# Editing an antibody Fv against a Candidatus Berkelbacteria endonuclease

The target, an endonuclease from Candidatus Berkelbacteria: MAYIIYVLKSERNGNLYIGFTSDLQRRVNEHNLGQNKSTKAFRPYKIVYTKIAYSRKEARIIEKKLKSGYLRDQLKKLK

The starting Fv, numbered sequentially along each chain: VH: QVQLKESGPGLVQPSQTLSLTCTVSGFSLTNTIDNWVRQATGRGLEWMGGVFLVGDALYNSALKSRLTITRDTSKSQVFLKMHSLQSEDTATYYCARFIFMTSGQGSRMDAWGQGTTVTVSS VL: DIQMTQSPASLSASLGETVTIECRASEDIRKYLAWYQQKPGKSPQLLIYNANNLETGVPSRFSGSGSGTQYSLKINSLQSEDVASYFCQHYFRFPYTFGGGTKLELK

The predicted pose of the binder on its target:
């Protein structure tokens, strides 16, 4: 099963949210409809990066790497 | 003005590699997927795959073993390469934009190119 | 993959009639469904998204309805320019698959 690791950037303050899902369209809608506590306050968000994994374990490894200081700093520069 | 235009060869031989280009203009590439969809004559539409601005390509599992979708953002171009062509690959090939809406409206595939016809000789 | 089954495969109707085209998904797609019109020799054009939202510029005689696994496209007061093939598509999760299409002709 394919999982999509995704990075959202707030259009209000530039904050990043990093997650993964098998259902990207629905998940992004949930974020922008205010159904996630972590992203609710600074909606709306846009997708600025994606990566594909073919297992949940691989998706978690990639998610963790993207949350690192170096990669997170690079992701903040994406418009 | 959102525009997408496909280009490539009209006729190819079996077992050869298909190379197509989609040239896009008039929209920000953030929050979008550039997709390839094909249609055999008198047949339905088949989603082949798509690519984000920064990220991996996504593929139809039936085509994944011989399909590569890439992009050159500096030229606003998306590419399709498909190996090992057979007569069943004869179709019109479209590129199309799927946009993720950030507020109000839902996501949708709202813009299509004119298509390019590819015939695989028998 | 989510399979989309469209019916009928072809349809003949007279000017002014109301026609309905059906689309069934193999699982609940939560209204993440679009309808497209493809006139002969042309590329598809979006008519309806999210099951019942008209895309800008689409005549109001087109409407969509449904939920879960069952969806319909309705064309009220058929016009000659509505001669086309119609396709549904889900976008609930990848891959975003299409129905087999419905060819609409005038009697």
């Amino acid at each position: 099963m394919a999982y999509i690791i995704y990075v959202l950037k707030s259009e209000r303050n530039g904050n990043l949210y990093i997650g993964f899902t098998s259902d990207l369209q629905r998940r992004v809608n949930e974020h922008n409809l205010g159904q996630n506590k972590s992203t609710k306050a600074f909606r709306p968000y846009k997708i600025v990066y994606t990566k594909i994994a073919y297992s949940r374990k691989e998706a978690r490894i990639i998610e963790k790497k993207l949350k690192s200081g170096y990669l997170r700093d690079q992701l903040k520069k994406l418009k | 003005q959102v525009q997408l235009k496909e280009s490539g060869p009209g006729l190819v031989q079996p077992s050869q590699t298909l190379s197509l280009t989609c040239t896009v203009s008039g929209f920000s590439l953030t929050n979008t997927i550039d997709n390839w969809v094909r249609q055999a004559t008198g047949r339905g539409l088949e989603w082949m795959g798509g690519v984000f601005l920064v990220g991996d390509a996504l593929y139809n599992s039936a085509l994944k073993s011989r399909l590569t979708i890439t992009r050159d953002t500096s030229k606003s171009q998306v590419f399709l390469k498909m190996h090992s062509l057979q007569s069943e690959d004869t179709a019109t090939y479209y590129c199309a934009r799927f946009i993720f809406m950030t507020s109000g409206q839902g996501s949708r595939m709202d813009a299509w190119g004119q298509g390019t016809t590819v015939t695989v000789s028998s | 993959d989510i399979q989309m089954t469209q019916s009928p495969a072809s349809l003949s109707a007279s000017l002014g009639e109301t026609v309905t085209i059906e689309c069934r998904a193999s699982e609940d797609i939560r209204k993440y469904l679009a309808w497209y019109q493809q006139k002969p020799g042309k590329s598809p054009q979006l008519l309806i998204y999210n099951a019942n939202n008209l895309e800008t510029g689409v005549p109001s005689r087109f409407s969509g309805s449904g939920s879960g696994t069952q969806y319909s496209l309705k064309i009220n007061s058929l016009q000659s320019e509505d001669v086309a093939s119609y396709f549904c598509q889900h976008y609930f999760r990848f891959p975003y698959t299409f129905g087999g299409g419905t060819k609409l002709e005038l009697k």

All structures and all effects of edits described here come from computational prediction, not measurement.

## Heavy V54S + light R30Y

Heavy V54S + light R30Y is predicted to stabilize the complex. Light R30 holds a positive charge near target R26, whereas tyrosine keeps the contact and adds a hydrogen bond. Heavy S54, like the valine, touches target Y49 and bonds to the backbone of T50. Relief of charge repulsion is a plausible cause, though the two edits cannot be separated. This mutant becomes the template, the design that receives subsequent edits.

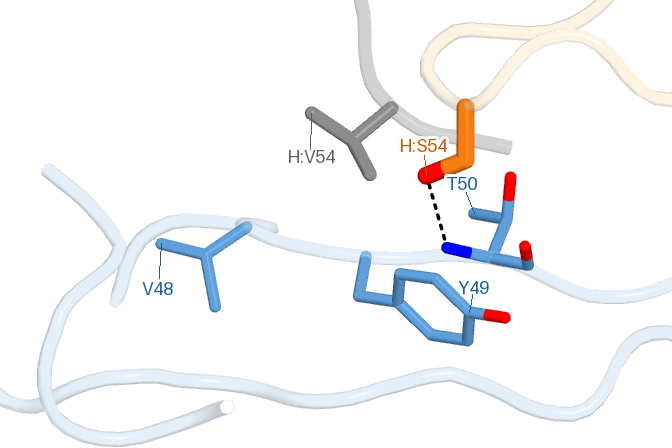
Heavy V54S beside target V48, Y49 and T50, with the old side chain gray, the new one orange and target residues blue. Each close-up shows one of several predicted models, with close polar atoms joined by dashes; only those that persist from model to model count as bonds in the text.

## Heavy S54F + light Y32S + light F94N

Heavy S54F + light Y32S + light F94N is predicted to be very damaging. The mutant cannot be placed reliably on the target, so only the old contacts offer clues. Phenylalanine may crowd the spot where heavy S54 meets target Y49 and T50, while serine probably cannot cover target Q25 and R26 as light Y32 does. The template stands.

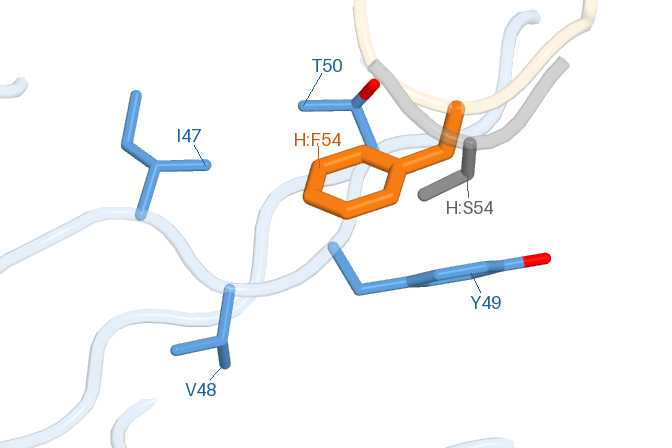
Heavy S54F with target I47, V48, Y49 and T50.

## Heavy F100Y

Heavy F100Y is predicted to be tolerated, with essentially no change. Either ring rests against target L24, Q25 and I47. The added hydroxyl bonds to Q25, perhaps only repaying the cost of leaving water. The template keeps phenylalanine.

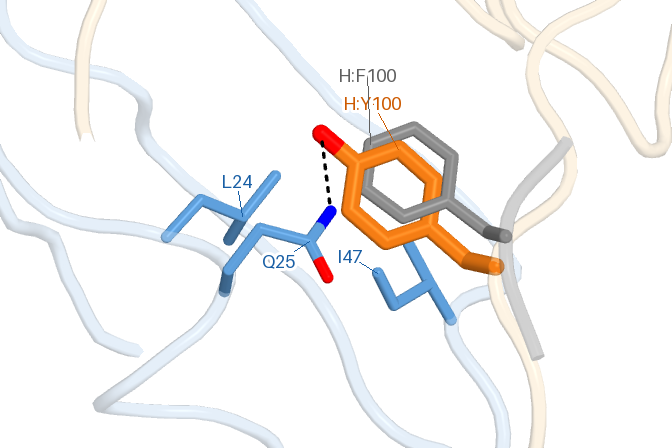
Heavy F100Y next to target L24, Q25 and I47.

## Light Y30Q + light F94Q

Light Y30Q + light F94Q is predicted to diminish binding sharply, and is dropped. Its position on the target is uncertain. In the template, light Y30 leans on and bonds to target R26, while light F94 only grazes target I4. Flexible glutamines may be poor substitutes for these flat rings, but neither edit can be blamed alone.

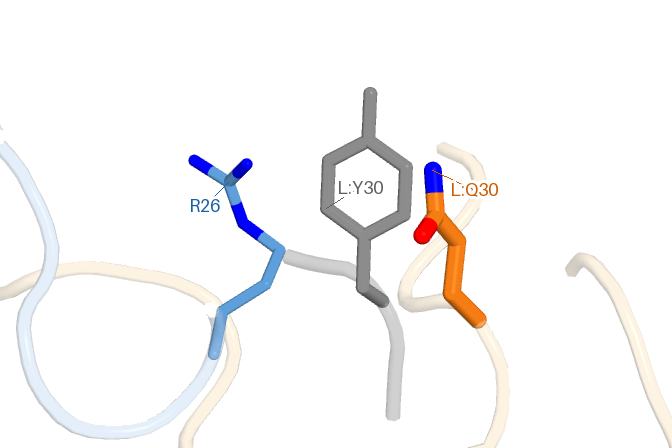
Light Y30Q and target R26.

## Heavy F52Y

Heavy F52Y is a poorer predicted binder, with no dependable bound structure. The template's phenylalanine contacts target I4 and I52, whose hydrocarbon side chains offer a hydroxyl no partner. This patch probably prefers a wholly nonpolar ring, and heavy F52 stays.

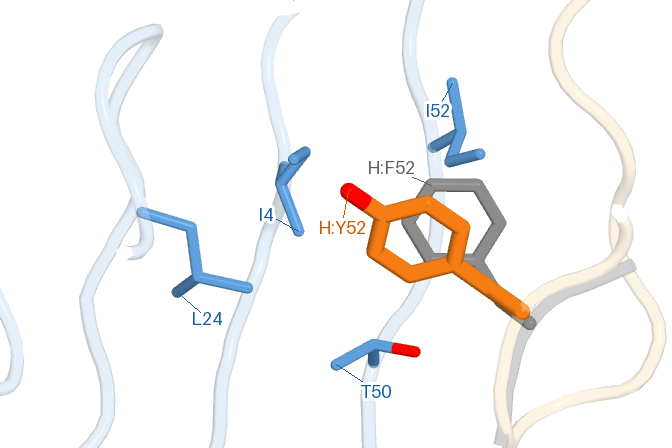
Heavy F52Y among target I4, L24, T50 and I52.

## Heavy S107E

The single edit heavy S107E is predicted to be very harmful. The serine forms a hydrogen bond with target Q25, and the mutant finds no convincing way to dock. Glutamate may be too long for the space, or its charge too costly to bury. The template is unchanged.

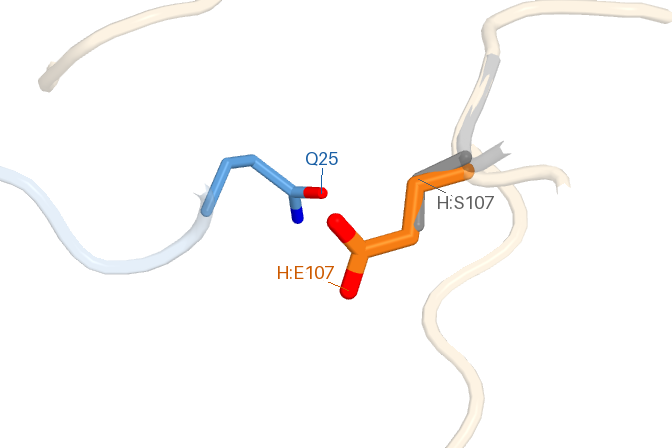
Heavy S107E near target Q25, with the mutant laid onto the template's pose.

## Heavy S54T + heavy D56N

Heavy S54T + heavy D56N is predicted to destabilize the complex greatly, and neither edit is kept. The new contacts are uncertain. The template's heavy D56 makes a salt bridge with target K51 and bonds to the backbone of I52. Neutral asparagine cannot keep that charge pair, though threonine's extra methyl might also disturb the bond from heavy 54 to target T50.

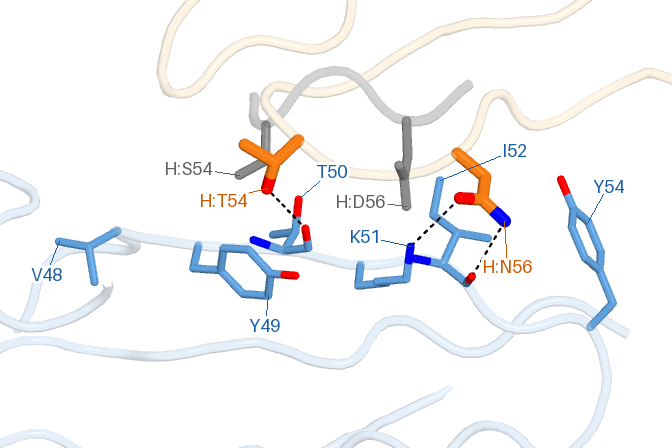
Heavy S54T + heavy D56N along target V48 through I52, with Y54.

## Heavy D56N + heavy A57T + light Y30N

With heavy D56N + heavy A57T + light Y30N, the Fv is a much poorer predicted binder. No trustworthy arrangement emerges. The edits remove both the charge facing target K51 and the ring against target R26, and enlarge an alanine that skims target I52 and Y54. The two mutants containing heavy D56N suggest that its charge matters, without isolating it. The template remains.

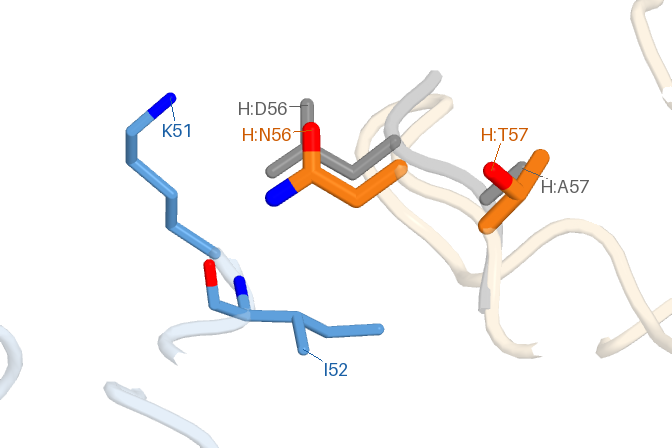
Heavy D56N + heavy A57T beside target K51 and I52.

## Heavy T102Y

Heavy T102Y is predicted to boost binding strongly. Threonine touches target K46 and bonds to the backbone of Y45. Tyrosine spreads across target V28, Y45, K46 and I47, and bonds to the backbone of I47 instead. Its long ring and polar tip probably suit a site that mixes nonpolar surface with accessible backbone.

Nearby, heavy Q105 gains contact with target L33, and heavy S107 loses its bond to target Q25, so that bond appears dispensable here. This mutant becomes the template.

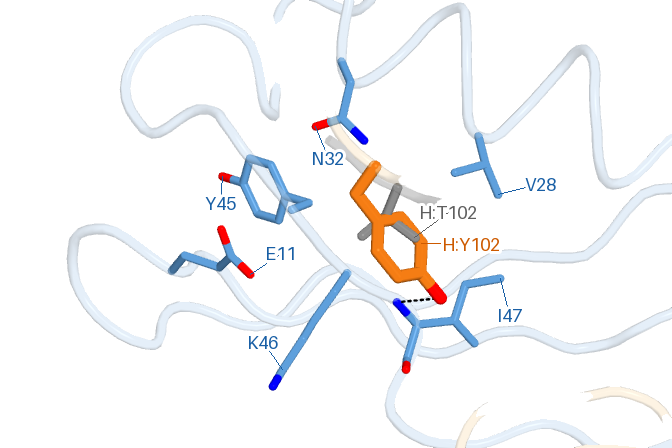
Heavy T102Y with target E11, V28, N32, Y45, K46 and I47.

## Heavy F100W + light Y32A + light Y96W

Heavy F100W + light Y32A + light Y96W is predicted to be highly damaging and is set aside. Heavy W100 retains the phenylalanine's partners, but light A32 gives up contact with target R26 and the bond to N29. Light W96 has no consistent target contact. Unedited heavy Y102 also leaves target V28 and I47 for E11 and N32, so the cost may be spread over both chains.

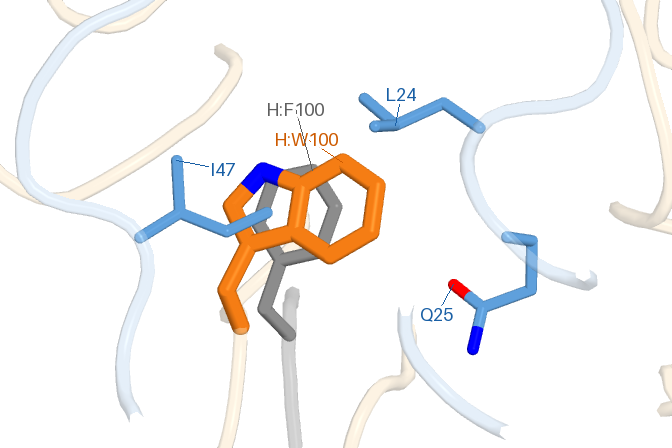
Heavy F100W beside target L24, Q25 and I47.

## Heavy F100W + heavy Y102L + light Y96S

Together, heavy F100W + heavy Y102L + light Y96S is predicted to diminish binding severely. Heavy L102 touches target E11, Y45 and K46 but misses V28 and I47, and it has no hydroxyl to bond with. Heavy W100 and light S96 both lose touch with target Q25. A new salt bridge between light R93 and target D23 apparently cannot compensate, and the template stays.

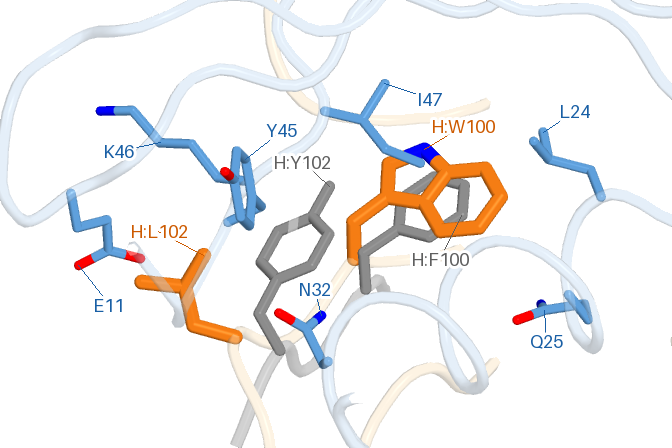
Heavy F100W + heavy Y102L amid target E11, L24, Q25, Y45, K46 and I47.

## Heavy F100W + light Y96W

The pair heavy F100W + light Y96W is predicted to destabilize the complex markedly, and is not adopted. Neither tryptophan holds contact with target Q25. Heavy Y102 loses target V28 and its bond to I47, while heavy Q105 leaves target L33. Even with light Y32 intact, the larger rings seem to displace the heavy CDR3 loop.

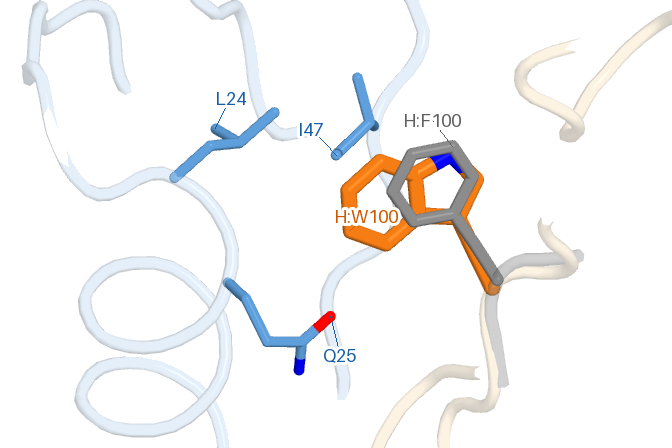
Heavy F100W facing target L24, Q25 and I47.

## Heavy F100T + light F92W

Heavy F100T + light F92W is predicted to be harmful. Heavy T100 merely brushes target I47, and the Fv shifts. Light W92 leaves target D23 and lies along R26, N29, E30 and L33, while heavy S54 loses target Y49 and heavy D56 loses its salt bridge with target K51. The light chain's gains seem to come at the heavy chain's expense. Neither edit is retained.

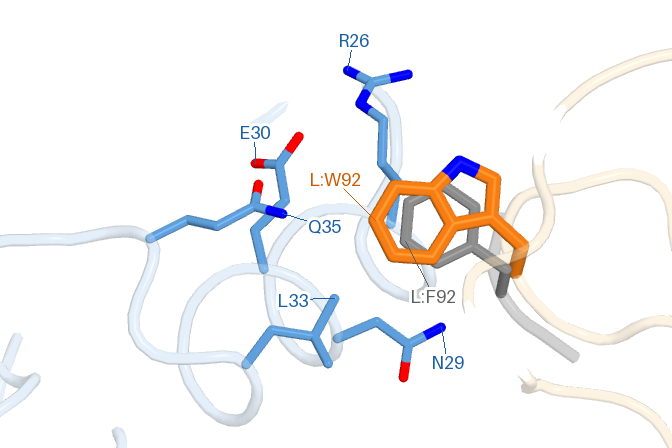
Light F92W with target R26, N29, E30, L33 and Q35, with the template laid onto the new pose.

## Heavy F100W

On its own, heavy F100W gives a far poorer predicted binder, whose placement is unreliable. With the template's surrounding residues, tryptophan may not fit where phenylalanine meets target L24, Q25 and I47. The template is unchanged.

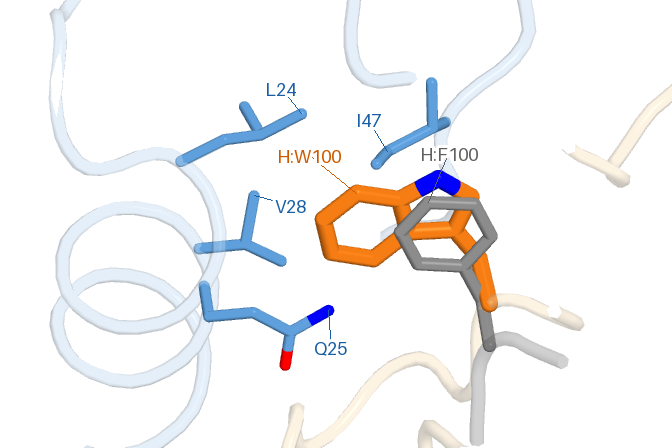
Heavy F100W with target L24, Q25, V28 and I47.

## Heavy F100W + heavy M101I + light Y96W

Heavy F100W + heavy M101I + light Y96W is predicted to be advantageous, and all three edits enter the template. Heavy W100 keeps target L24, Q25 and I47 and also reaches V28. Heavy L53 gains target V48 and T50, and heavy S54 adds contact with T50. Light W96, like the tyrosine, only grazes target Q25.

Only heavy M101I separates this mutant from the much poorer heavy F100W + light Y96W, so it makes the difference in that background. Its contacts do not explain why, since neither methionine nor isoleucine consistently touches the target. The branched isoleucine may shape the loop so that the neighboring tryptophan fits.

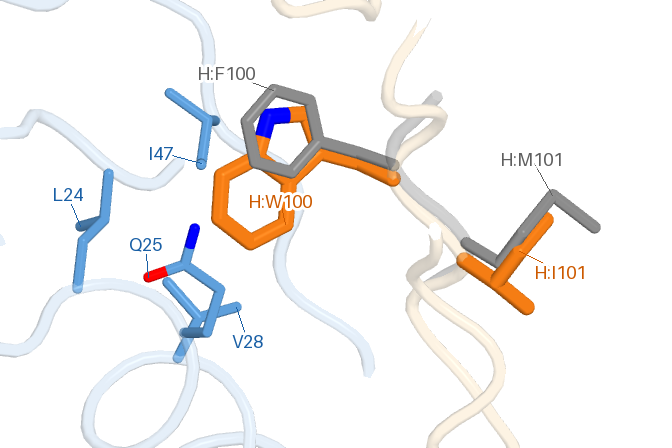
Heavy F100W + heavy M101I near target L24, Q25, V28 and I47.

## What this target wants from a binder

The best design carries heavy V54S + F100W + M101I + T102Y and light R30Y + Y96W. It is a far better predicted binder than the starting Fv, and its interface is modelled with confidence.

Its sequence: VH: QVQLKESGPGLVQPSQTLSLTCTVSGFSLTNTIDNWVRQATGRGLEWMGGVFLSGDALYNSALKSRLTITRDTSKSQVFLKMHSLQSEDTATYYCARFIWIYSGQGSRMDAWGQGTTVTVSS VL: DIQMTQSPASLSASLGETVTIECRASEDIYKYLAWYQQKPGKSPQLLIYNANNLETGVPSRFSGSGSGTQYSLKINSLQSEDVASYFCQHYFRFPWTFGGGTKLELK

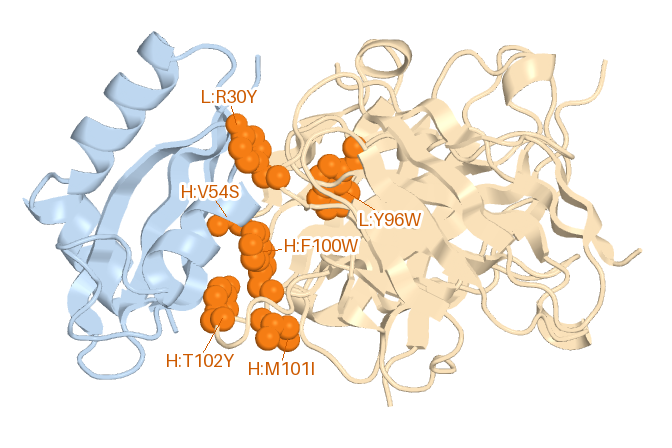
The whole final complex, with the target pale blue, the binder pale orange and side chains that differ from the start as orange spheres.

The predictions favor aromatic residues in heavy CDR3 against target L24, Q25, V28 and I47. Tyrosine at heavy 102, offering both a ring and a hydrogen bond, is the clearest individual gain. Heavy 100 accepts phenylalanine or tyrosine, while tryptophan is favored only alongside heavy I101 and light W96.

Along the target strand from V48 to I52, they favor a small serine at heavy 54 and an acidic heavy D56 facing target K51, with nonpolar heavy F52 against target I4 and I52. On the target helix, they favor light Y30 and Y32 around Q25, R26 and N29. Among these, only the preference at heavy 52 rests on a single edit.

The predictions argue against a positive charge at light 30, a hydroxyl on heavy 52, glutamate at heavy 107, and replacing interface rings with smaller side chains. They also suggest judging a bulky residue together with its neighbors, including those that make no steady contact with the target.